Scientist: An arginine sits amid the mostly greasy side chains of a helix on our target, a response regulatory domain-containing protein from Intrasporangiaceae.

The target sequence is: MVRILIVDDVQIMRIGLASLLSLEPDLHVCGAAASGEQGLTVARQTRPDVVLMDIRMPGLDGVEATRRIVRELPRTRVVVLTGEPSQESRLAALEAGAADYVVKDAVPATVLEAVRRAWDGRATDGPD

The starting minibinder, of 90 residues, is: EKFAANYLEFFLRRKVREELGIKEADIEIVEDDDKGEYVLQLRIEDEDGKGSYWENVGTIPKNDDLPDYSTEEKIDKIVKLIVDKIKEKQ

This is the structural model for those sequences.
């Protein structure tokens, strides 16, 4: 059972991601947060296996939240989600310690695969 | 944010099919910028095949101002709204 925390300031995105993940028997949404600050608080409390982290949020941004989670919760993996991908944001996310970087308009399978790869800790298959 | 609702639309289409077996029903979630909300719209084809119509079945605020329901509880409420609306039209 992979325990997942969703951090995104857009309510319909949190509901949508949670509903998508709920279709998978190996995945469990253990929490949701509307800001980077709340995300840190919930991550400390629930100690998720994977965090789906939005980059662009008011207040504490997702890159900085990712950095803090990776430092504080070494068993937690962070998959960054973005609606506006760029080489700069990808490099910033990976430098902060994100396990993966995914666009928000990806098909459901791509999101699910990114979560599973992040949990495994080994990207042995890559995208197939 | 055009794509924000895509995952919920995907989920809801599957639930409508599972709960009611309606393959011709379609679900779209559209933005209402004037009210700051997302509107859930259900398209149901007429039994007689004369056409289809859109029914607004609920709304979701863009801002995170709702009471502290869990995400699972919010999903269940949305599914119930859609199922109940479809049953009212049957």
């Amino acid at each position: 059972m992979v325990r997942i925390l969703i951090v995104d300031d857009v309510q319909i995105m949190r509901i949508g991601l949670a509903s998508l993940l709920s279709l998978e028997p190996d995945l469990h949404v253990c929490g949701a947060a509307a800001s980077g600050e709340q995300g840190l608080t919930v991550a400390r409390q629930t100690r998720p296996d994977v965090v789906l982290m939005d980059i662009r949020m008011p207040g504490l941004d997702g890159v900085e939240a990712t950095r803090r989670i990776v430092r504080e919760l070494p068993r937690t993996r962070v998959v960054v989600l973005t609606g506006e991908p760029s080489q700069e944001s990808r490099l910033a996310a990976l430098e902060a310690g994100a396990a993966d970087y995914v666009v928000k308009d990806a098909v459901p399978a791509t999101v699910l695969e990114a979560v599973r790869r992040a949990w495994d800790g080994r990207a042995t298959d890559g995208p197939d | 944010e055009k794509f924000a609702a895509n995952y919920l639309e995907f989920f809801l289409r599957r639930k409508v099919r599972e709960e009611l077996g309606i393959k011709e029903a379609d679900i779209e979630i559209v933005e209402d910028d004037d009210k700051g909300e997302y509107v859930l719209q259900l398209r149901i084809e007429d039994e007689d095949g004369k056409g289809s119509y859109w029914e607004n079945v609920g709304t979701i605020p863009k801002n995170d101002d709702l009471p502290d329901y869990s995400t699972e509880e919010k999903i269940d409420k949305i599914v119930k709204l859609i199922v109940d609306k479809i049953k009212e039209k049957q």

How do they meet?

Colleague: Every structure and binding effect here is computed, not measured. The binder's first helix lies against that target helix, while binder D64 forms a salt bridge with the arginine, target R14. Binder Y7 nestles among target M13, L17, L20 and P108 and hydrogen-bonds to the backbone of K104 and A106.

Scientist: The first step is F10Y/F11Y/E72L. Binder F10 rests on target L20, L23 and P108, F11 on target S19 and L23, and E72 has no steady partner. What happens?

Colleague: It comes out ahead in the prediction and becomes the incumbent, the design we build on. Both tyrosines keep those contacts, and L72 grazes target A18 and S19. Binder N63 gains a hydrogen bond to target Q11 as K74 loses one, and binder D65 and L66 engage target R14. That closer loop may explain the gain.

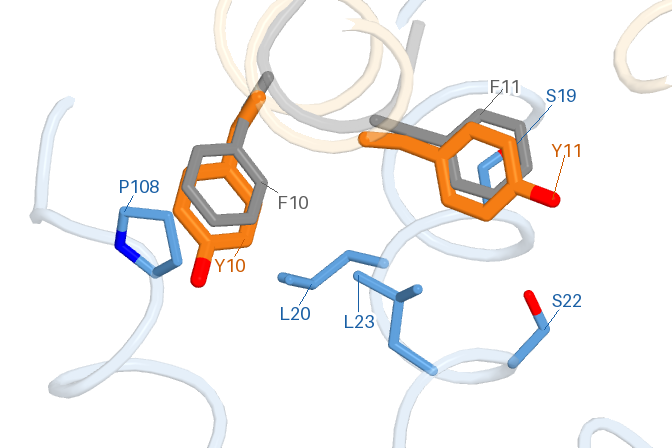
F10Y/F11Y beside target S19, L20, L23 and P108, with old side chains gray, new ones orange and target residues blue. Only one of the repeated predictions is pictured each time, with dashes for its possible hydrogen bonds; the text counts only contacts that most of the models share.

Scientist: What about Y38A/I60V/I75L? Binder Y38 touches target I12, I60 skims target Q11, I12 and I15, and I75 meets target I15.

Colleague: It scores far below the incumbent. A38 still reaches target I12, but V60 and L75 make only glancing contacts, and binder F3 loses target M13. Smaller or reshaped side chains probably loosen the support for the interface.

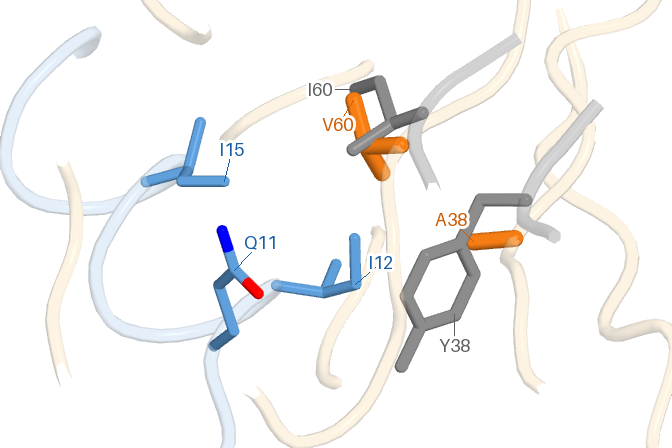
I60V and Y38A near target Q11, I12 and I15.

Scientist: And E28K/L72M? Binder E28 has no stable contact, and L72 only brushes target A18 and S19.

Colleague: This is predicted to bind more tightly, and both changes carry forward. M72 settles against target A18, while K28 stays unengaged. Flexible methionine may fit that small alanine better, though the charge reversal could contribute.

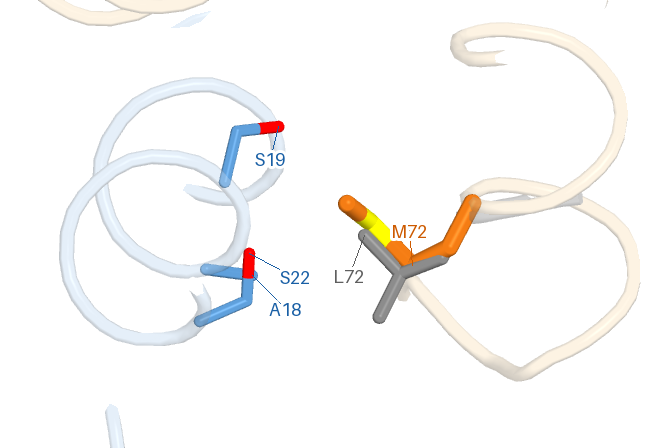
L72M beside target A18, S19 and S22.

Scientist: Next is F3M/L8Q/N63V. Binder F3 lies against target M13, G83, K104 and D105, L8 covers target I12 and I15, and N63 hydrogen-bonds to target Q11.

Colleague: It is expected to be a much weaker binder. No reliable arrangement emerges, so I can only infer that disturbing two hydrophobic contacts and a polar one is too much.

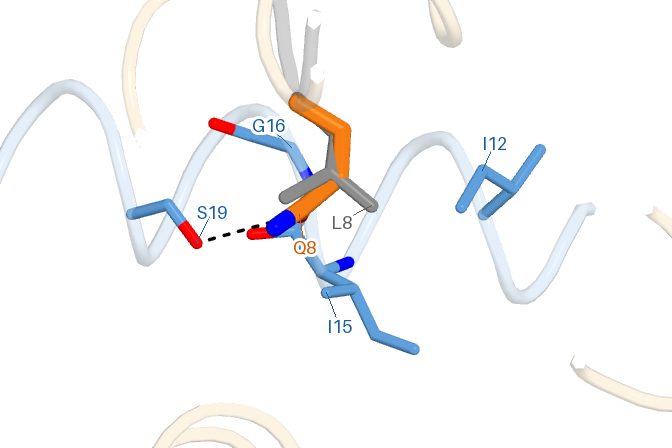
L8Q with target I12, I15, G16 and S19.

Scientist: How does L66E/M72L fare? Binder L66 leans on target R14, A32 and A33, and M72 on target A18.

Colleague: It comes out behind in the prediction. E66 makes a backbone hydrogen bond to target Q11, binder P61 and N63 lose theirs, and L72 moves to target I15. Replacing a hydrophobic contact with a charge may rearrange the loop.

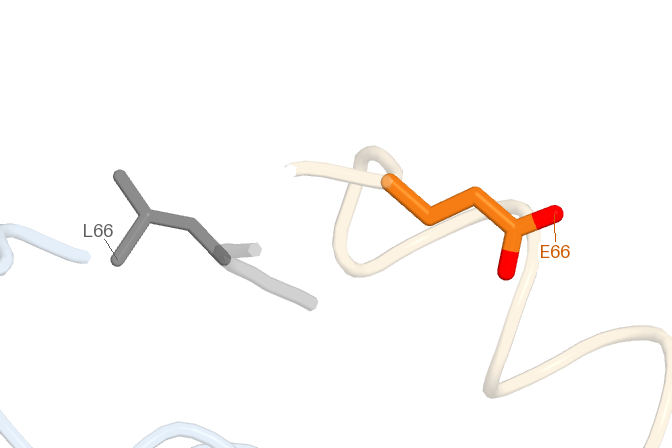
L66E, with the old binder overlaid on the new pose and no target residue near enough to draw.

Scientist: Take D26E/P67R. Binder D26 has no regular partner, while P67 tucks against target R14, I15, A18 and A32.

Colleague: Predicted binding is worse. Neither new residue holds the target, and binder N63, D64 and D65 lose hydrogen bonds. Proline's compact, rigid ring probably both fills that spot and shapes the loop.

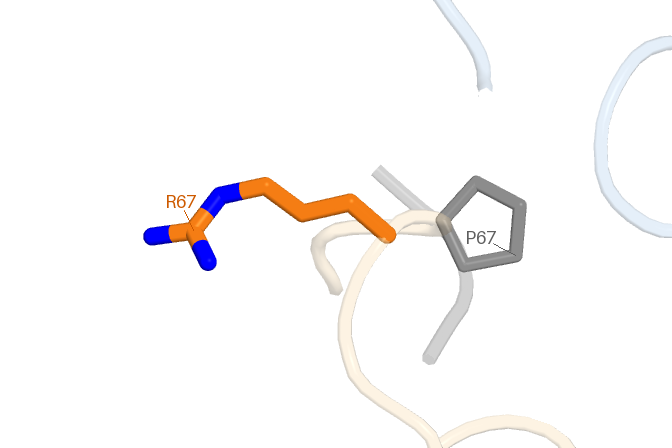
P67R, with the old binder superimposed on the new pose and no target residue in drawing range.

Scientist: Suppose it is R14L/P67R, pairing that proline change with one at the binder's own R14, which touches target L23?

Colleague: That scores below the incumbent. L14 keeps the contact, but R67 finds no steady partner and the same loop bonds vanish, pointing toward the shared proline change.

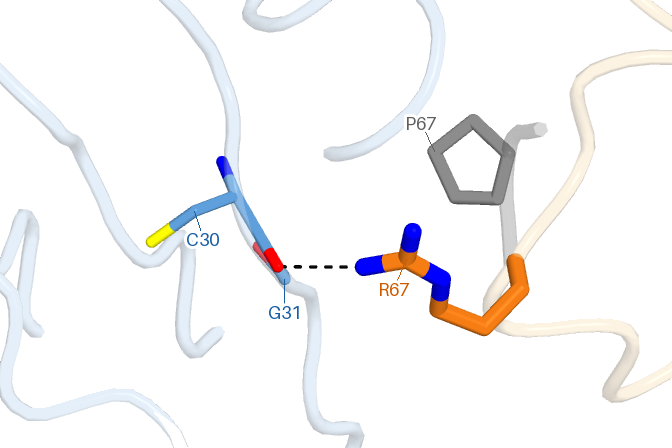
P67R near target C30 and G31, with the old binder overlaid on the new pose.

Scientist: What of F3E/L66E/P67R? It replaces the ring between target M13 and D105 and both loop residues lying on target R14 and A32.

Colleague: It is predicted to bind more weakly. E3 sits near the like charge of target D105, while E66 and R67 turn to target Q11. Binder D64 and D68 gain salt bridges to target R14, which apparently cannot repay the lost packing.

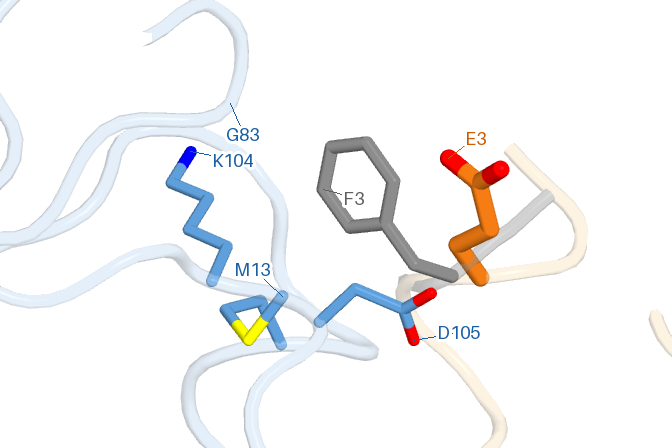
F3E among target M13, G83, K104 and D105.

Scientist: Then F3Y/Y10R/D65F? Binder F3 occupies that same patch, Y10 covers target L20, L23 and P108, and D65 has a backbone hydrogen bond to target R14.

Colleague: The prediction puts it far behind. F65 keeps the bond, but Y3 loses target G83 and R10 retains only target P108. Uncovering the two leucines is plausibly part of the cost.

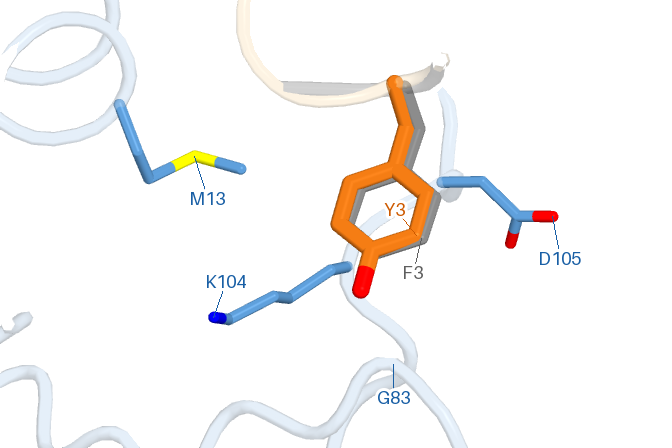
F3Y against target M13, G83, K104 and D105.

Scientist: Consider R14A/D64L/D65L. Binder R14 meets target L23, and both aspartates make backbone hydrogen bonds to target R14.

Colleague: Much weaker binding is expected, and the binder sits differently. A14 grazes target S19, L64 is unengaged, and L65 skims target V10 and I12. The loop may need polar residues here to hold its shape.

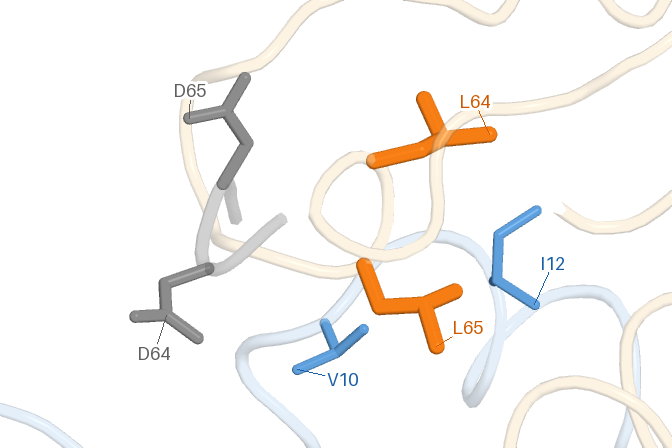
D65L and D64L near target V10 and I12, with the old binder laid over the new pose.

Scientist: And L8A/R14A/I75L? Binder L8 spans target I12 and I15, binder R14 touches target L23, and I75 also presses on target I15.

Colleague: It scores well below the incumbent. A8 keeps only target I12, A14 loses contact, and L75 reaches target I15 and S19. Loop hydrogen bonds go too. The alanines are probably too short to cover this surface.

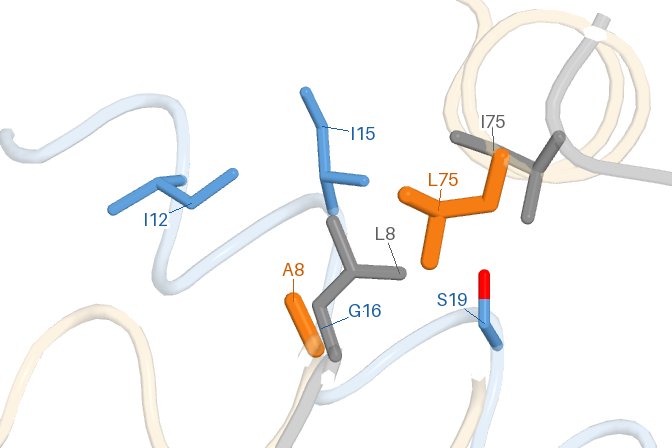
L8A and I75L beside target I12, I15, G16 and S19.

Scientist: How about Y38L/P67L? The tyrosine rests on target I12, the proline on target R14, I15, A18 and A32.

Colleague: It is predicted to bind far worse. L38 still meets target I12, but L67 keeps only target A18 and A32. Shape seems to matter beyond greasiness, although either change could be responsible.

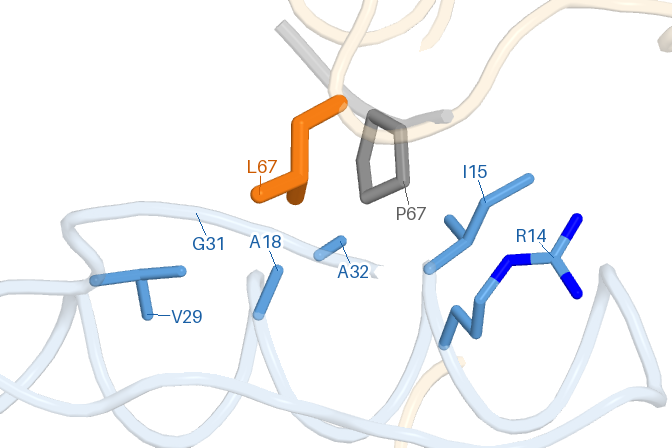
P67L with target R14, I15, A18 and A32.

Scientist: What does Y10N/K62Y do? Binder Y10 lies over target L20, L23 and P108, and K62 just brushes target Q11.

Colleague: It falls behind in the prediction. N10 has no lasting contact, Y62 only grazes target Q11, and the binder shifts, costing Y7 its bond to the target K104 backbone. The ring at position 10 likely helps seat the helix.

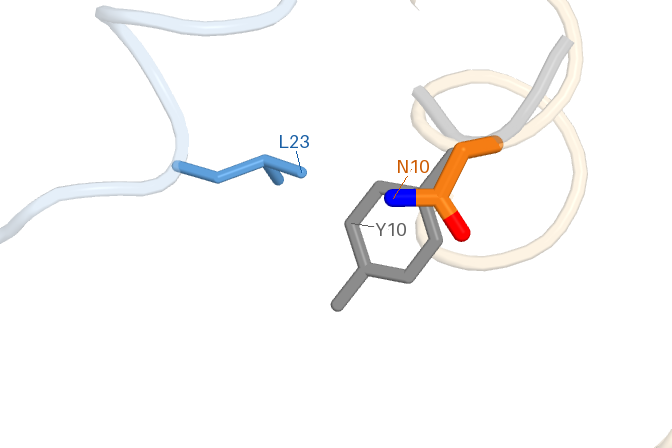
Y10N near target L23, with the old binder superimposed on the new pose.

Scientist: And R14F/M72L, where the binder's arginine touches target L23 and its methionine target A18?

Colleague: It scores about level, so the incumbent stays. F14 keeps target L23, and L72 rests on target S19. Bulk may matter more than charge at binder position 14, and methionine may be dispensable, unless the two changes offset each other.

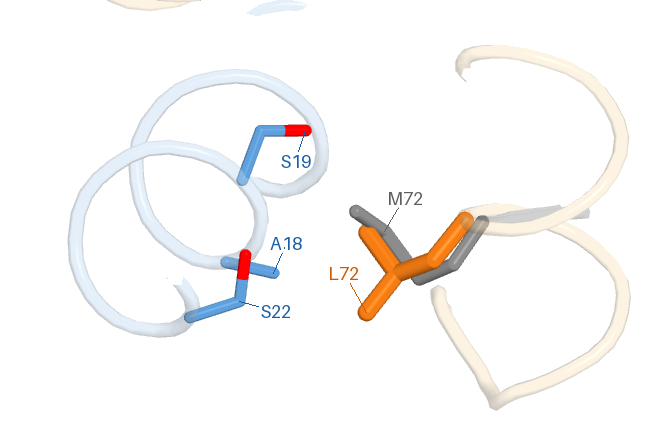
M72L beside target A18, S19 and S22.

Scientist: What about N63F/D65E/L66Y? Binder N63 hydrogen-bonds to target Q11 and D65 to target R14, while L66 contacts target R14, A32 and A33.

Colleague: This is expected to be a far weaker binder. The backbone bonds survive, but F63 lacks the side-chain bond to target Q11, and Y66 touches only target A32. Large rings may fit this loop poorly.

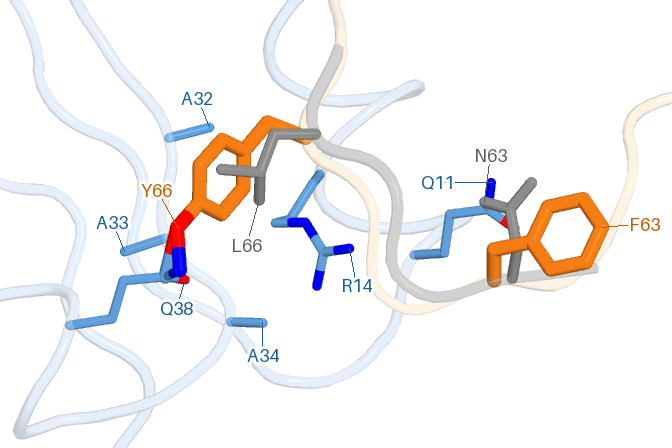
L66Y and N63F near target Q11, R14, A32 and A33.

Scientist: And L8Y/Y11Q/M72Q? Binder L8 sits on target I12 and I15, Y11 on target S19 and L23, and M72 on target A18.

Colleague: It comes out far behind in the prediction, with no trustworthy placement to read contacts from. Crowding at position 8 and polar groups on hydrophobic patches are possible causes.

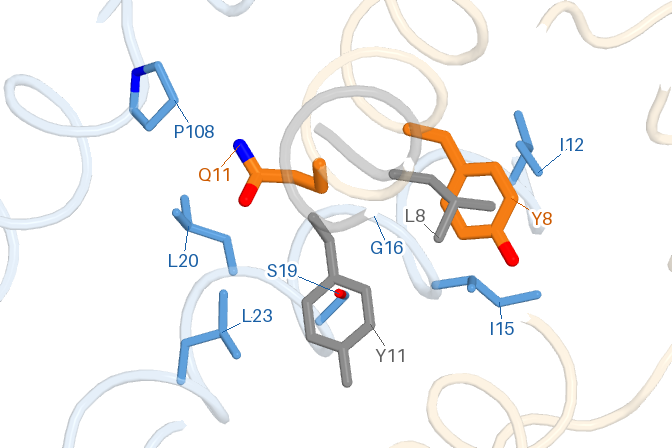
L8Y/Y11Q with target I12, I15, S19 and L23.

Scientist: Which design is best overall?

Colleague: The one carrying F10Y/F11Y/E28K/E72M, which has a confidently modelled interface and is predicted to bind far better than the start.

Its sequence is: EKFAANYLEYYLRRKVREELGIKEADIKIVEDDDKGEYVLQLRIEDEDGKGSYWENVGTIPKNDDLPDYSTMEKIDKIVKLIVDKIKEKQ

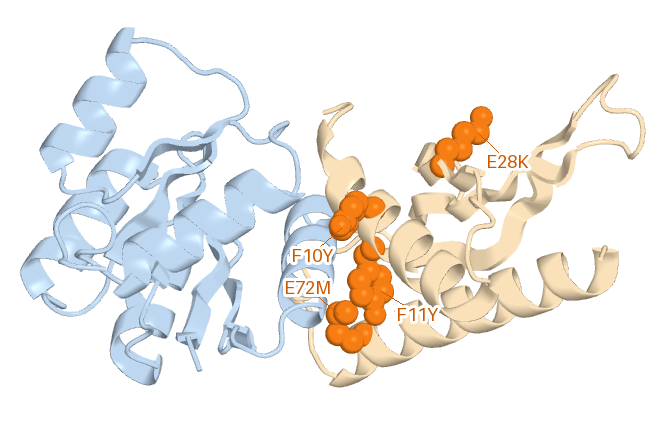
The final complex, with the target pale blue, the binder pale orange and side chains that differ from the start as orange spheres.

Scientist: So what does this target want from a binder?

Colleague: The predictions favor an aromatic helix face: F3 by target M13 and G83, Y7 combining packing with bonds to the target backbone, and rings at 10 and 11 over target L23, with a long or bulky neighbor at binder position 14. Binder L8, Y38 and I75 cover target I12 and I15, and methionine, or perhaps leucine, suits position 72.

They also favor a fitted loop around target Q11 and R14, with N63 hydrogen-bonding, aspartates at 64 and 65, and L66 and P67 packing. Since the changes come in groups, individual roles remain inferences. Still, the predictions argue against shrinking the hydrophobic contacts or making them polar, placing an acid beside target D105, replacing the proline, or loading the loop with large rings.